Design review of a minibinder against a Fis family transcriptional regulator

The site on this Fis family transcriptional regulator posed a problem of mixed chemistry. Its largely helical surface set leucines, alanines and tyrosines among glutamines, arginines and an aspartate, so a 66-residue minibinder had to cover nonpolar groups while accommodating polar neighbors that are costly to strip of water. None of these binders was made or assayed, and all structures and effects on binding are predictions.

Target sequence: MSSKSRVHKPGRTAMSPLLRSLTQSRTAHAPVTQTMLLQAYAALDAFRRGHGARILHTTLSRHLLVSQELVHAGRGADARADIESAHAAMVRLDVRERQTGRWSLEDDDYASLCAALAIFDGQLSAASLSELASAEAKMIEGLMRSARLRALVEAAV

Starting binder sequence: MIEKYVKLQIELYKEILKSKDLDKLLEKSIKKAIKIVEKNPEIFAKIFKDESLEFLKVIYEIYKKS

Folding the sequences together gives this model.
Amino acid sequence: MSSKSRVHKPGRTAMSPLLRSLTQSRTAHAPVTQTMLLQAYAALDAFRRGHGARILHTTLSRHLLVSQELVHAGRGADARADIESAHAAMVRLDVRERQTGRWSLEDDDYASLCAALAIFDGQLSAASLSELASAEAKMIEGLMRSARLRALVEAAV
Amino acid sequence: MIEKYVKLQIELYKEILKSKDLDKLLEKSIKKAIKIVEKNPEIFAKIFKDESLEFLKVIYEIYKKS
Repeated sequence: MSSKSRVHKPGRTAMSPLLRSLTQSRTAHAPVTQTMLLQAYAALDAFRRGHGARILHTTLSRHLLVSQELVHAGRGADARADIESAHAAMVRLDVRERQTGRWSLEDDDYASLCAALAIFDGQLSAASLSELASAEAKMIEGLMRSARLRALVEAAV
Repeated sequence: MIEKYVKLQIELYKEILKSKDLDKLLEKSIKKAIKIVEKNPEIFAKIFKDESLEFLKVIYEIYKKS
């Protein structure tokens, strides 16, 4: 699980929808979850077409990290390998863009991401907004830890 | 303010729905999102104003060119 230098720019300057929803009633569940799912499907379809942007990659990667945290919390534990394959697909997509300037997604990686988004859909349907906010907080904490570790390694070299 | 933001969001969703070869899961998700935004406009304006709109504009520009 390797996020790029974009890990150094978490959503601190643009508060995530989940963090903003912490004080909302249950009526925020469908707006939050359906927006997250739409964002994931839209980003994936754009990448399938050979079109993309960094914000799409960052958003989809973070949603998949929330999905991974939900697995750790027991939501979709049977699907851990599928979600790991999707993260690997996102890493390959990022590496290709950095090397070639193009957002190209191989057919097998597209299939892996489709499988992971089906799992994410089920997780979003089953999880409470509190569980989702907790998963996002853990995801952000992990991103901050990784950024700190990379900075320490870079300083030692 | 809320009404303008919600109208813009719905307009962008509808323009994306006009795209050629739109993914079937995305199409379904957008149709759901329109219904939810229409039922919950103030929540959308509070939670998703800047981040959701920026993302959606990028998606719209991609599909507009298709």

In the starting model, the binder's second helix lay along target P31, Q34, L38 and Y41, while its third covered target I55 and L56 and reached D45 and R49. Each mutant was built from, and compared with, the working design, meaning the best sequence up to that point.

S29V was predicted to be deleterious. The serine, in the binder's second helix, had rested against target Y41, whereas valine met target L38 instead, and the hydrogen bond from binder D23 to target Y110 disappeared. The short, branched side chain seemed to trade one neighbor for another, and valine is also a modest helix former. The starting sequence was kept.

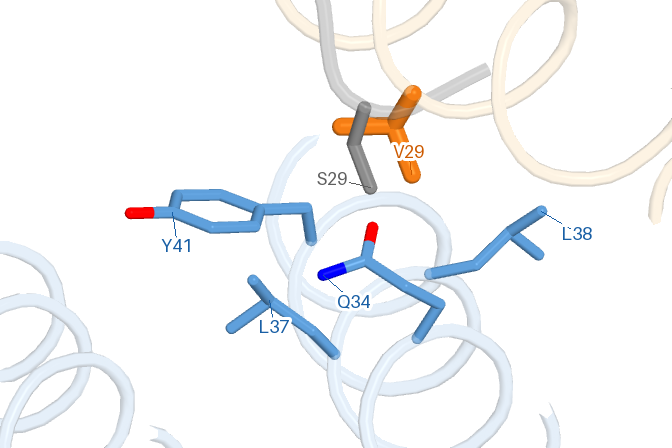
S29V beside target Q34, L37, L38 and Y41, with the old side chain in gray, the new one in orange and target residues in blue. The close-ups each come from a single predicted structure, whose polar contacts are dashed; the text follows the consensus of the predictions, so the two can differ.

L25I+S29L gave a predicted gain. In the second helix, isoleucine at 25 kept the contact with target Y41, while leucine at 29 extended from Y41 to target L37 and L38. Leucine's longer reach across this nonpolar patch was the likely benefit, although the pair did not separate the two mutations. The bond from binder D23 to target Y110 was lost again, so its loss did not rule out improvement. This mutant became the working design.

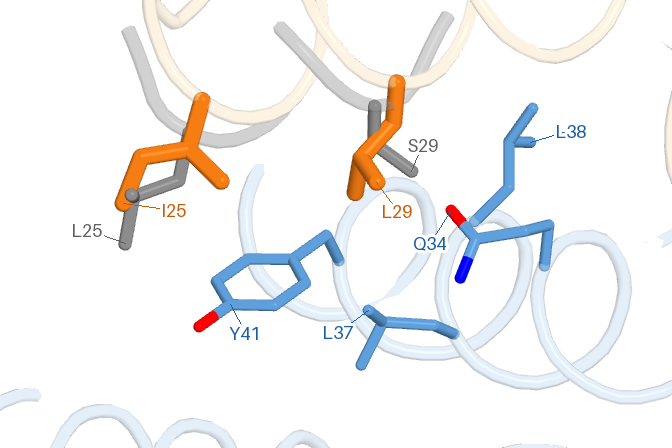
L25I+S29L with target Q34, L37, L38 and Y41.

I25W+K49T+S66Y was predicted to diminish binding. Tryptophan still lay against target Y41, and the terminal tyrosine settled on target H51, which serine had only grazed. In the third helix, however, binder K49 had donated a hydrogen bond to the backbone of target T13, and the shorter threonine merely brushed target A14 and S16. Binder I62 also left target A46. Either loss could have contributed, and none of the mutations was retained.

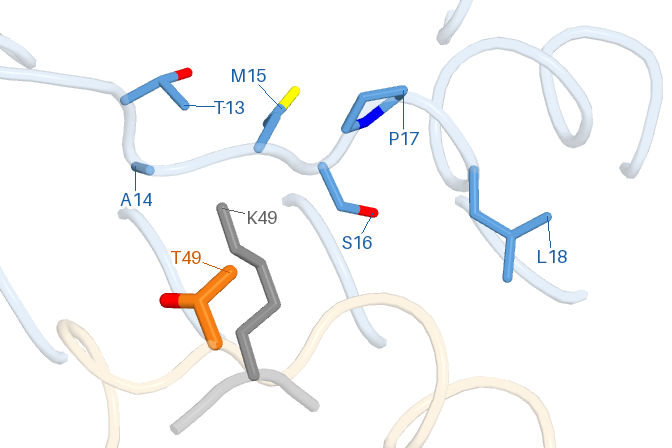
K49T beside the target stretch from T13 to L18.

K46L was predicted to be neutral. This third-helix lysine had scarcely reached target L18, and leucine made a fuller contact with it. Pairing two leucines is chemically reasonable, but the added contact brought no evident benefit, and lysine stayed.

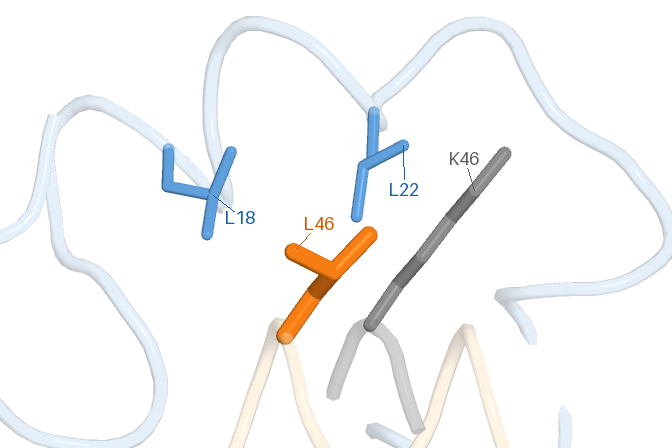
K46L with target L18 and L22.

D21Q+L29K produced a predicted loss. Binder loop residue 21 gave up its backbone hydrogen bond to target R49. Lysine at 29 stayed on target Y41 and formed a salt bridge with target D121, but abandoned L37 and L38. Binder F44 also parted from target P31, and binder I62 from target A46 and G52. The new charge pair apparently could not repay these losses, and the mutant was dropped.

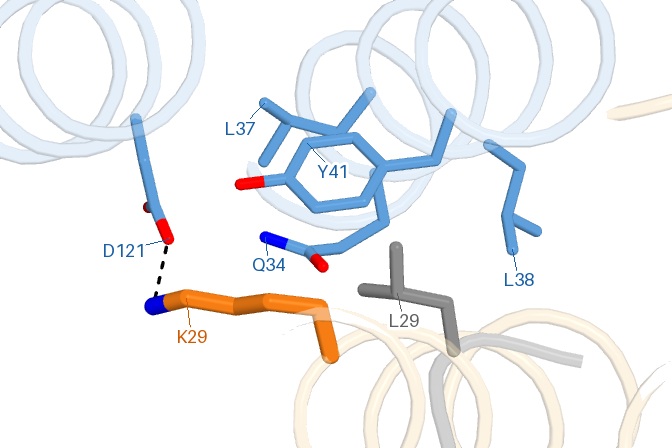
L29K among target Q34, L37, L38, Y41 and D121.

For D23K+I25E+K46M, the predicted loss was large. Replacing binder D23 removed a negative charge close to target D45, but the lysine only skimmed D45 and Y110. Glutamate at 25 lost isoleucine's hold on target Y41, and binder L29 and I43 slipped off target L37 and T27, respectively. Contacts from binder M46 to target L18 and binder F44 to target T35 did not compensate. Putting a carboxylate where a nonpolar group had covered the tyrosine was a plausible cause, though not an isolated one.

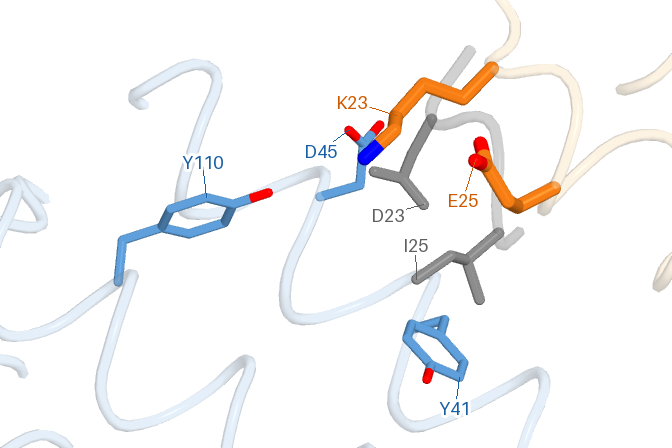
D23K+I25E near target Y41, D45 and Y110.

I25V+V58I+I62Y was predicted to be strongly deleterious. Valine at 25 still met target Y41, and isoleucine at 58 still met target I55 and L56. Tyrosine at 62, late in the third helix, kept target A46, H51 and G52 as neighbors and added hydrogen bonds to the H51 and G52 backbone. The contacts did not explain the result, and the working design was unchanged.

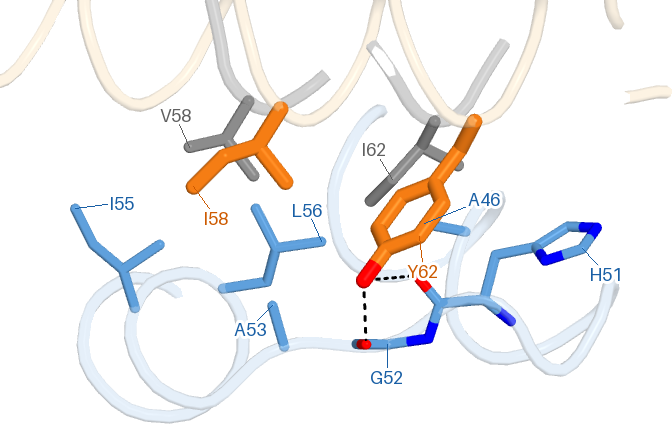
V58I+I62Y with target A46, H51, G52, A53, I55 and L56.

Y63Q was predicted to diminish binding sharply. The tyrosine, near the end of the third helix, had hydrogen-bonded to target D45 while lying against D45 and R49. The mutant could not be placed reliably on the target, so its contacts were unknown. Glutamine can also form hydrogen bonds, but it lacks the reach and broad ring that probably suited tyrosine to this spot. Tyrosine was retained.

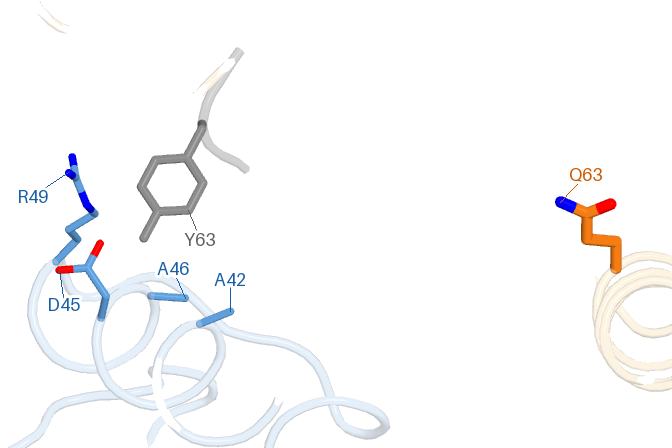
Y63Q, overlaid on the earlier design's pose, with target A42, D45, A46 and R49.

I62T came out as a predicted loss. Threonine kept isoleucine's contacts with target A46 and H51 and added a hydrogen bond to the H51 backbone, but no longer touched target G52. Both hydroxyl-bearing replacements at 62 had now bonded to this target loop in mutants that fared worse, suggesting that an aliphatic fit mattered more here than an extra polar bond.

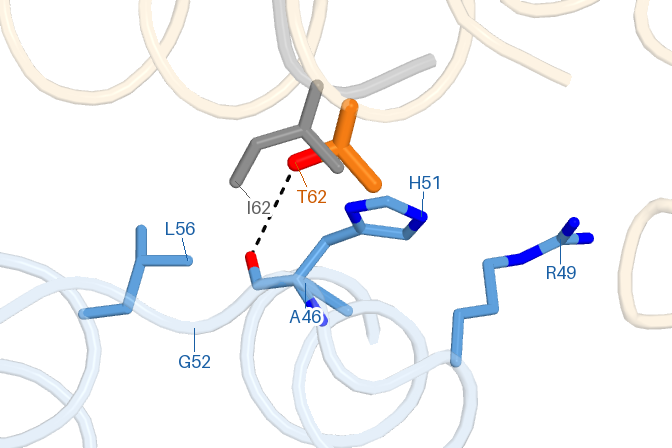
I62T beside target A46, R49, H51, G52 and L56.

S52Q was predicted to be beneficial. Serine at this third-helix position had hardly reached target Q39, whereas glutamine formed a hydrogen bond with it. The longer side chain presumably closed the gap, and amides make good partners because each can both donate and accept. Binder Y63 also gained contact with target A46. S52Q joined L25I+S29L in the working design.

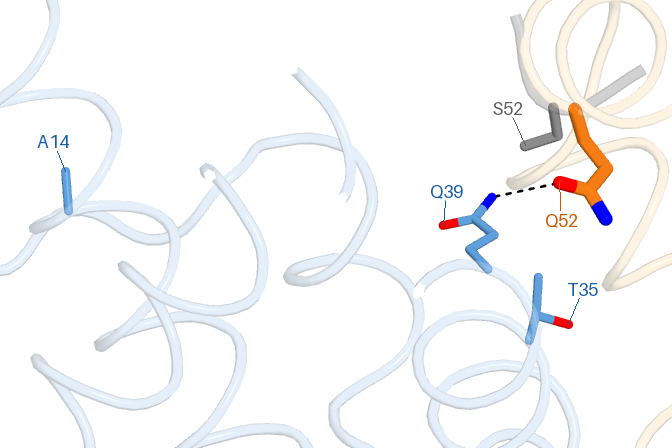
S52Q with target A14, T35 and Q39.

The reversion L29S led to a large predicted loss. Where leucine had spanned target L37, L38 and Y41, serine made only glancing contact with L38 and Y41, and binder Y63 withdrew from target A46. As a single mutation, this isolated the value of leucine at 29 and supported the inference that it had driven the gain from L25I+S29L. Leucine stayed.

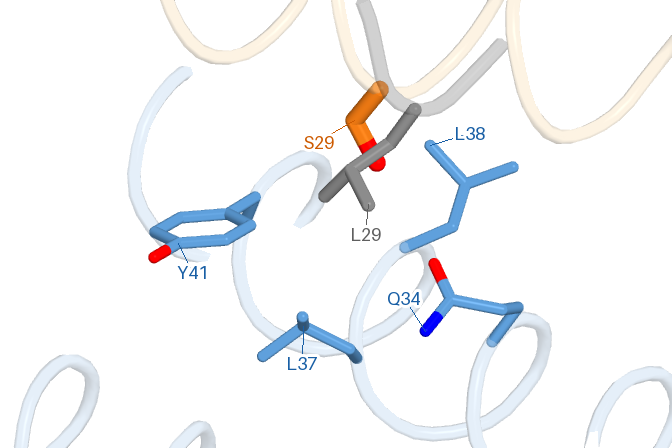
L29S facing target Q34, L37, L38 and Y41.

A33E+I43F+S66T was predicted to boost binding. In the second helix, alanine at 33 had only brushed target L38, while glutamate lay against target T35 and L38 and hydrogen-bonded to T35, apparently using both its carbon stem and its polar tip. At 43, early in the third helix, phenylalanine kept target P31 and exchanged A28 for V32. The terminal threonine turned serine's faint contact with target R49 into a hydrogen bond. Binder L29 also gained a backbone hydrogen bond with target Q34, and binder I47 reached target P17. The credit could not be divided, and all three mutations entered the working design.

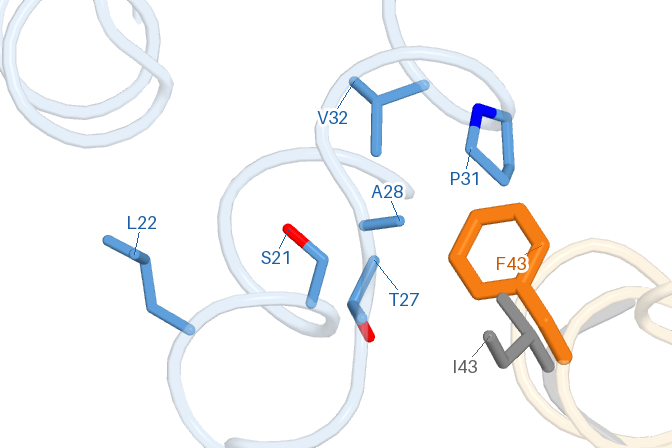
I43F among target S21, L22, T27, A28, P31 and V32.

D21N+D23P+E51L was predicted to be deleterious. Asparagine at 21 kept the backbone hydrogen bond with target R49 but lost both the backbone bond and the salt bridge with target R48. Proline at 23 stayed against target D45 without aspartate's repelling charge. In the third helix, E51 had lightly touched target R20 and I55, and leucine turned to target P17 instead. This mutant alone could not show which change was costly, and it was set aside.

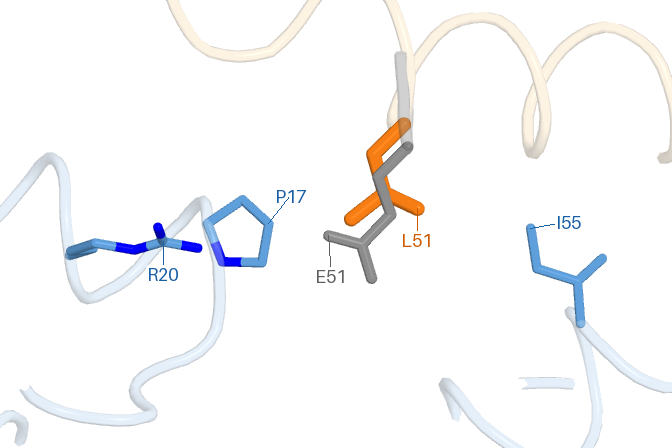
E51L with target P17, R20 and I55.

D21N+L26V+I59V left predicted binding about the same. Residue 21 again lost its links to target R48. Valine at 26 kept target Y41 but not A42 or D45, valine at 59 retained only a trace of isoleucine's contact with target A42 and L56, and binder F55 left A42. The thinner contacts did not account for the neutral outcome, which hinted that the R48 salt bridge was dispensable. The mutations were not adopted.

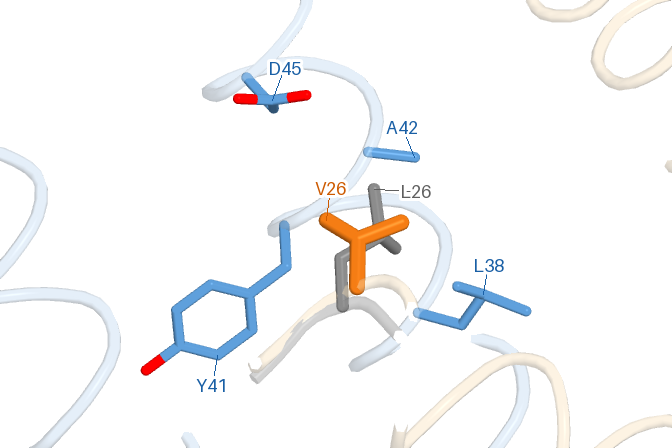
L26V beside target L38, Y41, A42 and D45.

F48P+D50E resulted in a predicted loss. Binder F48 had rested on target T35, whereas proline made no lasting contact, and neither acid at 50 engaged the target. Binder I47 lost target P17, and binder D21 lost its backbone bond with target R48. Proline lacks the amide hydrogen that a helix uses, so it may have disturbed the third helix as well as removing the ring, although it was not examined alone.

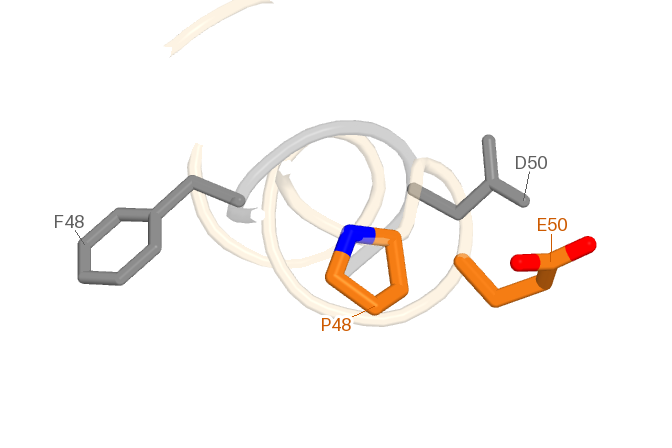
F48P+D50E, with the old binder overlaid on the new pose and no target residue near enough to be drawn.

L22I was neutral in the predictions. Both isomers at this binder loop position sat at the fringe of target D45 and R49, consistent with a minor role for the side chain. Binder D21 lost its backbone bond with target R49 and binder F43 left target P31, without evident cost. Leucine was kept.

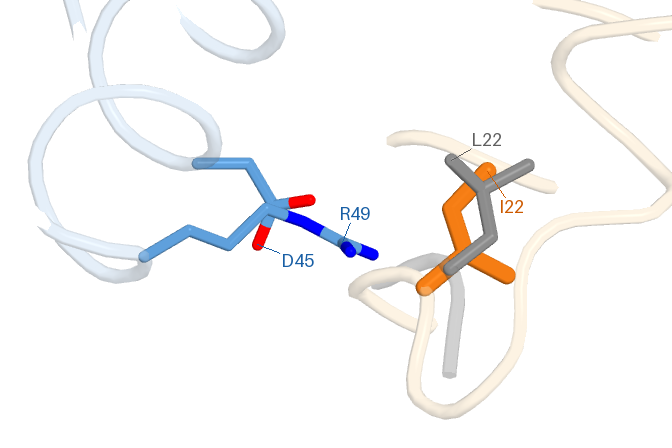
L22I near target D45 and R49.

E51L alone was predicted to diminish binding. Leucine again exchanged glutamate's light contacts with target R20 and I55 for target P17, while binder I47 lost its own contact with P17. The leucine may simply have displaced a neighbor while removing a favorable charge near the arginine. This suggested that E51L could have been enough to explain the loss with D21N+D23P+E51L.

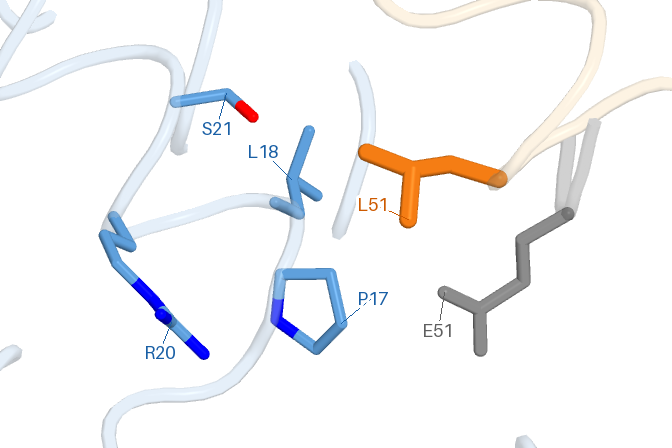
E51L beside target P17, L18, R20 and S21.

The best design overall carried L25I+S29L+A33E+I43F+S52Q+S66T. It showed a large predicted gain over the start, and its interface was modelled with confidence.

Final binder sequence: MIEKYVKLQIELYKEILKSKDLDKILEKLIKKEIKIVEKNPEFFAKIFKDEQLEFLKVIYEIYKKT

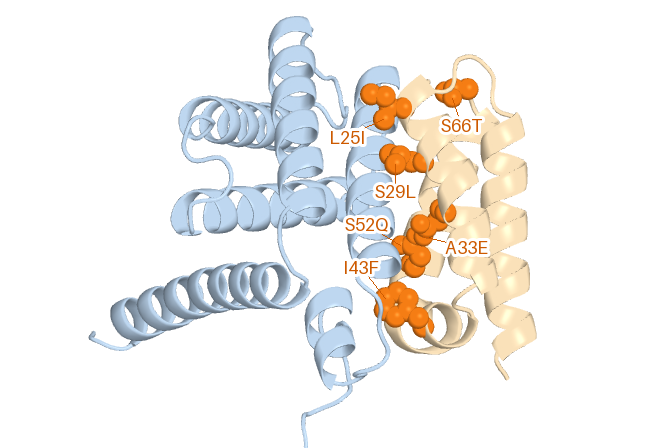
The whole final complex, with the target in pale blue, the binder in pale orange and side chains that differ from the start as orange spheres.

Taken together, the predictions favored nonpolar cover for target L37, L38 and Y41, most clearly from leucine at binder position 29, with I25, L26 and I30 alongside. In the third helix they favored tyrosine at 63 against target D45 and R49, and isoleucine at 62 against target A46, H51 and G52. Binder F55, V58 and I59 covered the area around target L56, though their separate contributions were not established. The clearest polar gain came from glutamine at 52 reaching target Q39, while binder E33, F43 and T66 were favored as a group.

The predictions disfavored serine or valine in place of leucine at binder position 29, leucine at 51, threonine at 62 and glutamine at 63. Charges at 25 or 29, proline at 48 and tyrosine at 62 were also suspect, though each appeared only in combination. New hydrogen bonds and salt bridges were no guarantee of a predicted gain, and the favored designs added polar contacts while keeping the nonpolar cover in place.